The target is the HTH-type transcriptional repressor SmtB from Burkholderiales.

Target sequence: MSSSRRPSSSQALIDAHCAPASVSRVFASAAELFGVLSTPLRLRILNTICTQERGVNDIVELVHSTQPNVSQHLKVLYLAGIVTKRREGNQIYYRVHNEKAMQLCRTVCTQIAIDMADERAATELSERSVERSSA

Starting antibody Fv, with its heavy (H:) and light (L:) chains each numbered sequentially: VH: QVQLQQPGAEVVKPGASVRLSCKASGYTFTDYYMNWVKQRPGQGLEWIGNINPYNGETNHNEKFKSKATLTADTSSSTAYMQLSSLTSDDSAVYYCARSVLFSALFLYWGQGTTLTVSS VL: DVQMTQSPASLSVSVGETVTITCRASENVKNHLAWYQQKQGKSPQLLVYAADKLRAGVPSRFSGSGSGTQYSLKINSLQSEDFGSYYCQHDESPRTTFGSGTKLEIK

The predicted pose of the binder on its target:
Amino acid sequence: MSSSRRPSSSQALIDAHCAPASVSRVFASAAELFGVLSTPLRLRILNTICTQERGVNDIVELVHSTQPNVSQHLKVLYLAGIVTKRREGNQIYYRVHNEKAMQLCRTVCTQIAIDMADERAATELSERSVERSSA
Amino acid sequence: QVQLQQPGAEVVKPGASVRLSCKASGYTFTDYYMNWVKQRPGQGLEWIGNINPYNGETNHNEKFKSKATLTADTSSSTAYMQLSSLTSDDSAVYYCARSVLFSALFLYWGQGTTLTVSS
Amino acid sequence: DVQMTQSPASLSVSVGETVTITCRASENVKNHLAWYQQKQGKSPQLLVYAADKLRAGVPSRFSGSGSGTQYSLKINSLQSEDFGSYYCQHDESPRTTFGSGTKLEIK
């Protein structure tokens, strides 16, 4: 009787009727995911492989870093389940595995990039108006 | 400020090739895909393809794969599109446009080059 | 590749009217849908991204909506500066496809 009421591990984190401890686990799991995504180099790595798989050397060149540093961050992404890898001969290729995490990155980075571009345009227009008035 | 500079016009003969340029300034050229878009007079926009200027990787609309060759010169921050075997169907305005990160959205456009293919 | 069909192809309307432009995709594009405005003789300008998000500075009379295979751009109380051509775009980074276009003219 008692064991039949215990939720499965994944469903317990989503179930809104769970005790406060289950709600705490949802926030802890989310915080862990955000922590994995909170490093600029890891975001740059994800940007290089978001649409195609790449070997480690290609990623290193595209993010302008070192192989040990990139490999360490790829390991973090791999262990978190965000990327997966395959071996082909002497090469290891990485690709996005967690499409939900990638969609989160895409949404946030795209919106920030557009907001920054719009702020820059508004500043330039304001400066142009002041310059014209003072002439 | 981000700027993409294109020549205003090019006139070429049928059967020839032309290389259109797009000079970028105000940002790190190698960090973003550069895209090319065709617009014939009175017609819509067609995406031709793009290039990653850092490593030279390209993506093409299949319609343009044999027509357009995309390159980039990082020392001059200039993207190039070569159009081959020109015909009157190639007469159009050609835009360069920069993608944003993670997305193929175009916030920054060149003013366009009007290509005229005539005898 | 996803094909994008806009309707209507052209529309003659008066200032103050409300206009709806539709974009139909050949498959589910999962809200990766943008709208551009192109005034005559000018480069296109991004108005809406992610189906319903307006860029800062775009007037609130513009709105995007839709999901799946069908999306719309609505312009309430049309102003004289709104005339021009409108294009939807499917953003399948690094690739993209533009819709067929809608020309909006003064009646």

All structures and binding effects described here are computed, and none is measured.

When H:Y33E/H:L107V is introduced into the starting design, our first baseline, predicted binding is essentially unchanged. H:Y33, in CDR-H1, only grazes R54 of the target (whose residues carry no prefix), and the glutamate makes no lasting contact despite its complementary charge. In CDR-H3, H:L107 rests against I114, whereas the shorter valine just brushes I114 and A117. Meanwhile H:V100 settles against A113, which may offset the looser fit. Neither edit is kept.

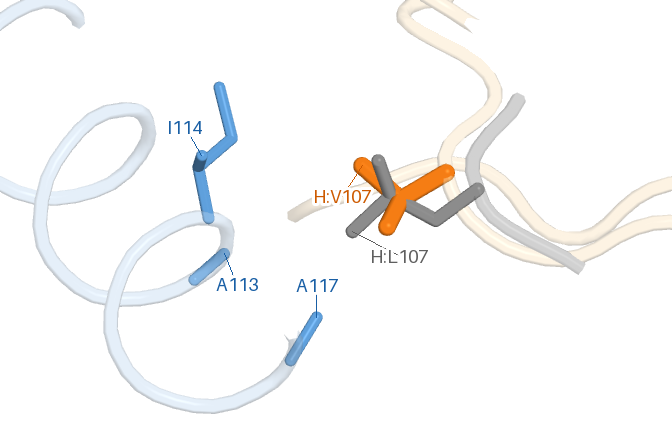
H:L107V beside target residues A113, I114 and A117, with the old side chain in gray, the new one in orange and the target's residues in blue. Dashes in these pictures mark polar contacts in a single prediction; the description keeps to bonds found in a majority of the models.

If H:G26S is engineered into the baseline, the target is expected to find it an unchanged partner. This CDR-H1 glycine has only a glancing contact with R120, and the serine has no stable contact at all. H:S103 gains some packing against T110, without evident benefit. The baseline stays as it is.

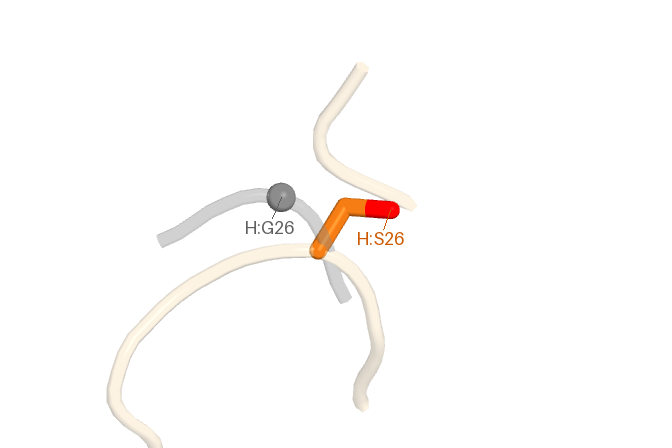
H:G26S, with no target residue close enough to be drawn.

H:E57Y renders the binder less potent at binding the target in the prediction. H:E57, in CDR-H2, forms a salt bridge with R54 in a target loop. Tyrosine has no charge to offer the arginine and merely skims Q52. Nearby, H:Y54 loses its packing against H64 and moves its hydrogen bond from the backbone of E61 to that residue's side chain. The broken charge pair is the likeliest cause of the decline, and the glutamate stays.

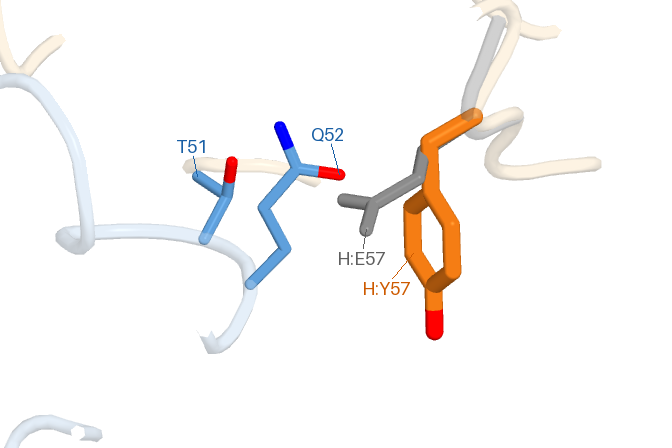
H:E57Y near target residues T51 and Q52, with the old binder laid onto the new pose.

The bottom line on H:S103D/L:S93I is that computed binding is unaffected. H:S103, in CDR-H3, hydrogen bonds to T110, and aspartate keeps that bond while adding a salt bridge with R106. In CDR-L3, L:S93 lies just within reach of T51 and R106, and isoleucine makes firmer contact with T51. Both changes look attractive, but a paired variant cannot tell us whether each is neutral or one cancels the other. The pair is set aside.

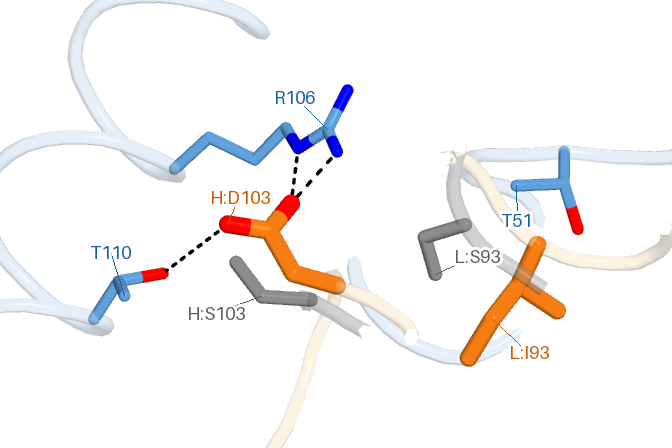
L:S93I and H:S103D with target residues T51, R106 and T110.

The predicted outcome of H:L101F/H:Y108F for engagement of the target is no change. Both positions are in CDR-H3. H:L101 lightly touches N47 and T110, and the larger phenylalanine finds only a faint contact with N47. At H:108, phenylalanine lies against A117 just as tyrosine does, suggesting that this contact depends on the ring and has little use for the hydroxyl. Neither edit goes forward.

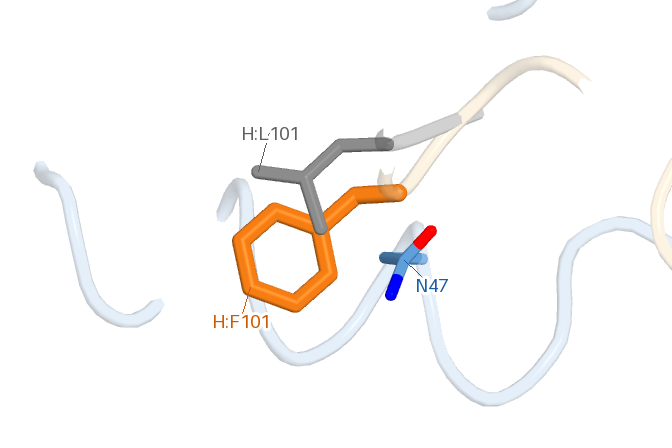
H:L101F next to target residue N47.

When L:H32S is introduced into the baseline, modelled binding stays about the same. The CDR-L1 histidine leans against R106, and the small serine gives up that contact, apparently at little cost. H:Y54 also rearranges around E61 and H64 as it does in the H:E57Y variant. Seeing that shift here without a penalty supports blaming the earlier loss on the salt bridge. The histidine is retained.

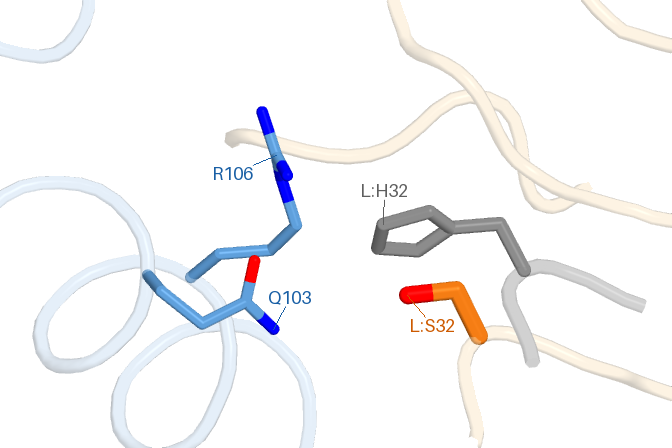
L:H32S with target residues Q103 and R106.

If L:S93A is engineered into the binder, the target should, by the prediction, hold it no more or less tightly. Alanine sits at the fringe of T51 and R106, just as serine does. Removing a hydroxyl that has no hydrogen-bonding partner on the target plausibly costs nothing, and the edit is not adopted.

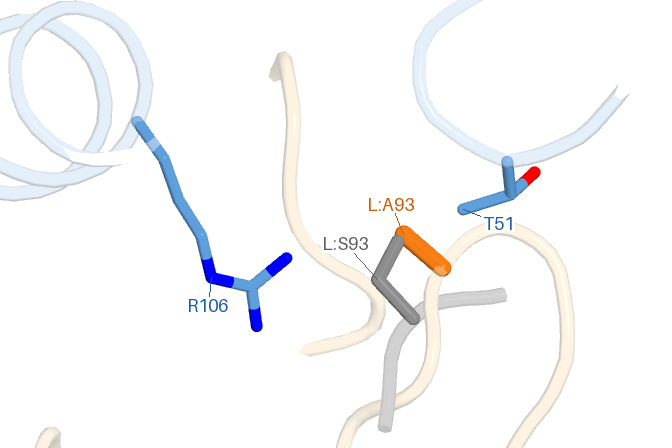
L:S93A with target residues T51 and R106.

H:G26L is predicted to render the binder neither more nor less potent. The glycine's slight contact with R120 disappears, and leucine finds nothing to replace it. A small polar residue and a larger hydrophobic one have now behaved alike here, so the position probably lies outside the working interface. The baseline keeps its glycine.

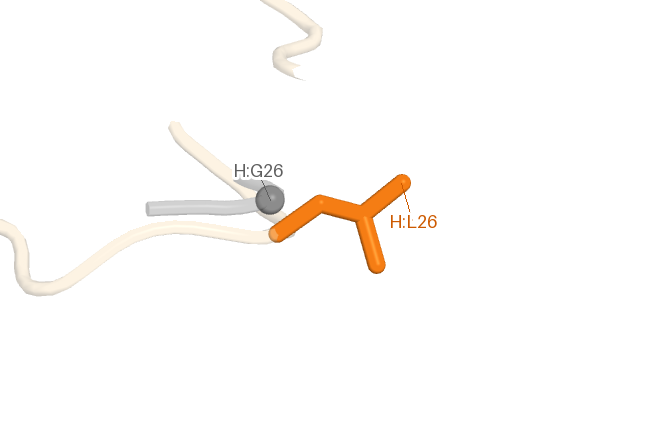
H:G26L, with no target residue within drawing range.

The bottom line on L:S93Y is improved predicted binding. Where serine only skirts T51 and R106, tyrosine reaches the target helix to hydrogen bond with N47 and lie against C50. Its long, rigid side chain offers both a flat packing surface and a polar tip. That combination may be what alanine and isoleucine lack, although isoleucine was tried only alongside another edit. This single edit is carried forward as the new baseline.

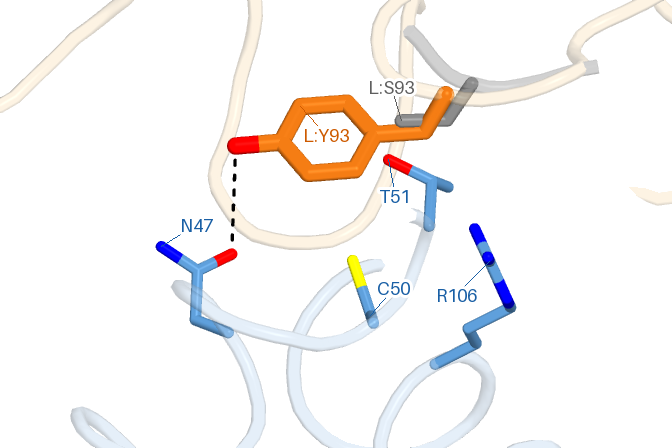
L:S93Y with target residues N47, C50, T51 and R106.

The outcome of L:H32N/L:P94G for engagement of the target is no computed change. In the current baseline L:H32 hydrogen bonds to Q103. Asparagine preserves that bond and also both bonds to and lies against R106, while L:D91 gains a salt bridge and a backbone hydrogen bond with the same arginine. On the other side of the ledger, replacing the CDR-L3 proline with glycine removes most of its contact with T51, and L:R55 in CDR-L2 comes away from I114. The polar gains and packing losses may balance, and the pair is dropped.

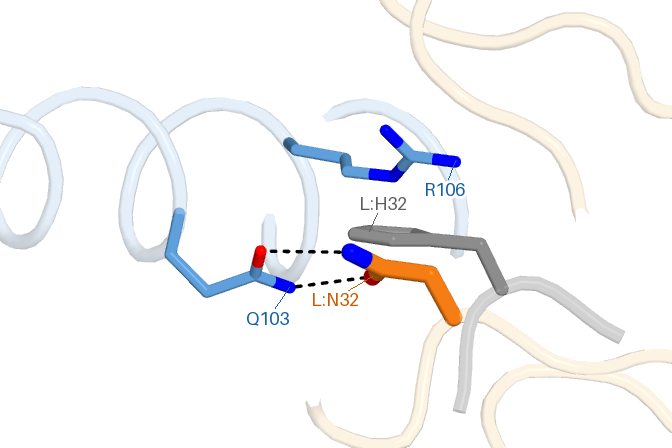
L:H32N with target residues Q103 and R106.

When H:Y54A/H:L107I is introduced into the baseline, predicted binding to the target improves. H:Y54, in CDR-H2, hydrogen bonds to the backbone of E61 and lies across E61, L62 and H64, all of which alanine only brushes. H:T30 now hydrogen bonds to H64, while L:H32 loses its bond to Q103. At H:107, isoleucine keeps the leucine's contact with I114.

The contacts alone do not explain why giving up so much should help. Perhaps removing the bulky ring lets CDR-H1 approach H64, or perhaps the branched isoleucine fits I114 better. No variant separates the two edits, so they share the credit and both enter the baseline.

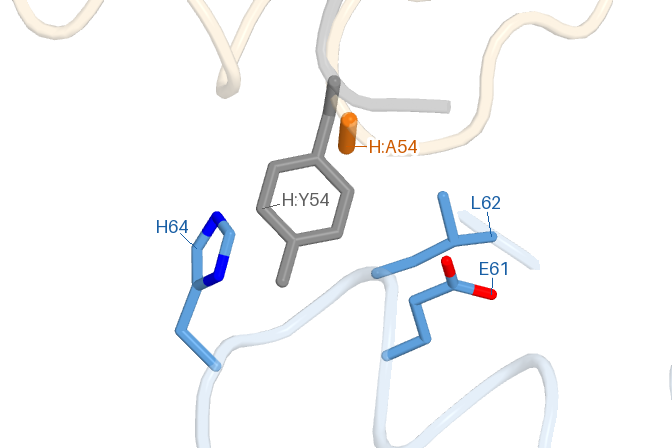
H:Y54A with target residues E61, L62 and H64.

If H:V100I is engineered into this baseline, the target is predicted to find it an unchanged partner. The CDR-H3 valine sits against A113, and the extra carbon of isoleucine extends the contact to T110 and I114. The patch accepts either hydrophobic side chain, but touching more residues brings no clear advantage. Valine stays.

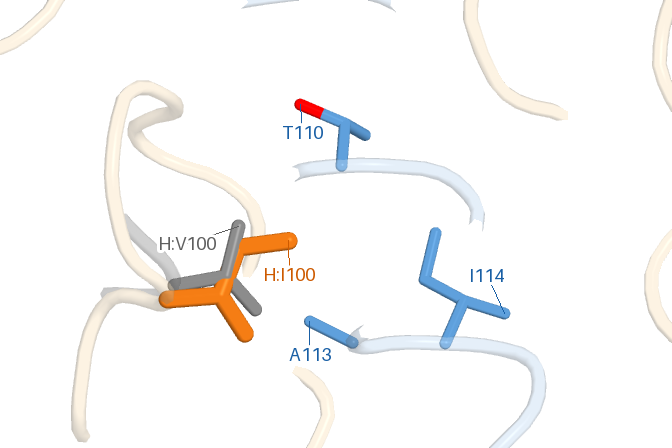
H:V100I with target residues T110, A113 and I114.

L:H32Y leaves the binder neither more nor less potent in the model. Histidine now rests against R106, and tyrosine does the same, with one ring standing in for another along the arginine. Taken with the serine and asparagine variants, this suggests a permissive position. The edit is not kept.

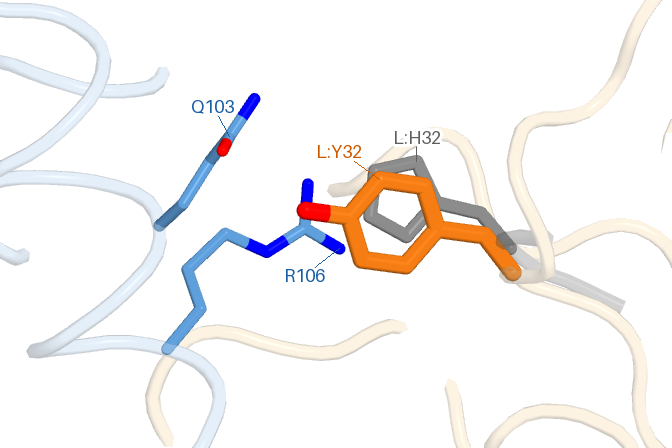
L:H32Y with target residues Q103 and R106.

The bottom line on H:S103D, made alone this time, is poorer predicted binding. Serine hydrogen bonds to T110 and fits against it. Aspartate keeps both interactions and adds a salt bridge with R106, so the contacts do not account for the loss. One possibility is that stripping water from a carboxylate costs more than the bridge repays. The same edit was part of a neutral pair earlier, so any such cost would have to depend on the surrounding design or have been offset by L:S93I. Serine is retained.

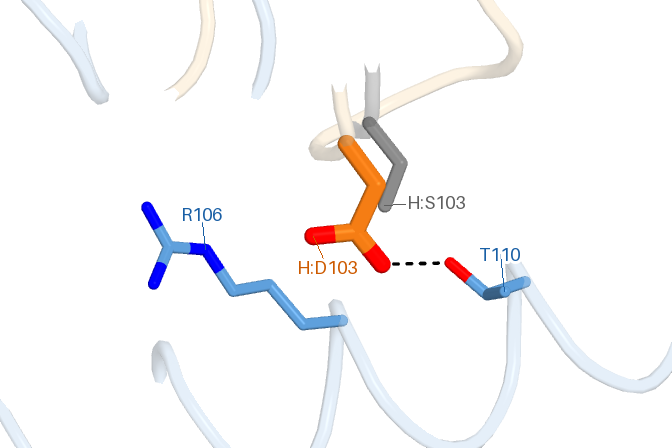
H:S103D with target residues R106 and T110.

The best design overall therefore carries L:S93Y and H:Y54A/H:L107I. It is predicted to bind far better than the starting design, and its interface is modelled with confidence.

Final sequence: VH: QVQLQQPGAEVVKPGASVRLSCKASGYTFTDYYMNWVKQRPGQGLEWIGNINPANGETNHNEKFKSKATLTADTSSSTAYMQLSSLTSDDSAVYYCARSVLFSALFIYWGQGTTLTVSS VL: DVQMTQSPASLSVSVGETVTITCRASENVKNHLAWYQQKQGKSPQLLVYAADKLRAGVPSRFSGSGSGTQYSLKINSLQSEDFGSYYCQHDEYPRTTFGSGTKLEIK

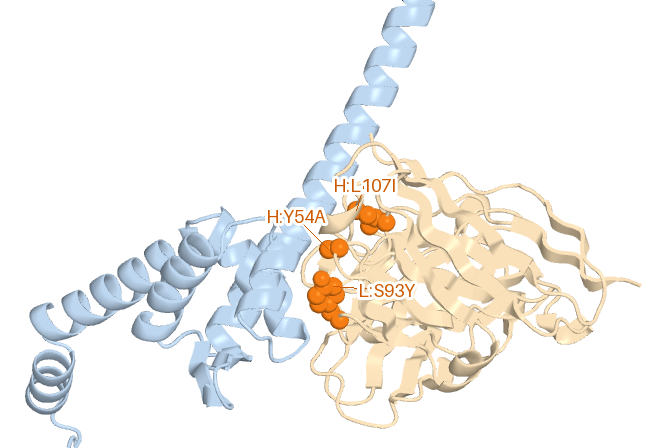
The whole final complex, with the target in pale blue, the binder in pale orange and the side chains that differ from the start as orange spheres.

What the predictions favor against this target is a largely hydrophobic CDR-H3 on the helical surface, with polar contacts around it. H:F102 appears to be the anchor, although no variant tests it. It nestles among L46, N47, C50, M102, C105, R106 and C109, and its backbone hydrogen bonds to N47 and R106. Next to it, the small, neutral H:S103 suits T110. Further along that helix, A113 and I114 take aliphatic side chains at H:100 and H:107, and A117 takes an aromatic ring at H:108. The framework residue L:Y49 helps cover T110 and I114.

The clearest single gain comes from tyrosine at L:93, which in the final design bonds to N47 and covers C50 and T51, with L:P94 also against T51. Around the edges, the models favor keeping the acidic H:E57 opposite R54. They also pair H:D31 with R44 and L:R55 with D118, though neither residue was edited. Near L62 and H64, they favor alanine at H:54, at least in company with isoleucine at H:107, with H:T30 bonding to H64.

The predictions argue against trading the charge at H:57 for an aromatic ring, and against placing aspartate at H:103 just to reach R106. They show little to gain from the changes tried at H:26 and L:32, and more than once a longer list of contacts fails to yield better predicted binding.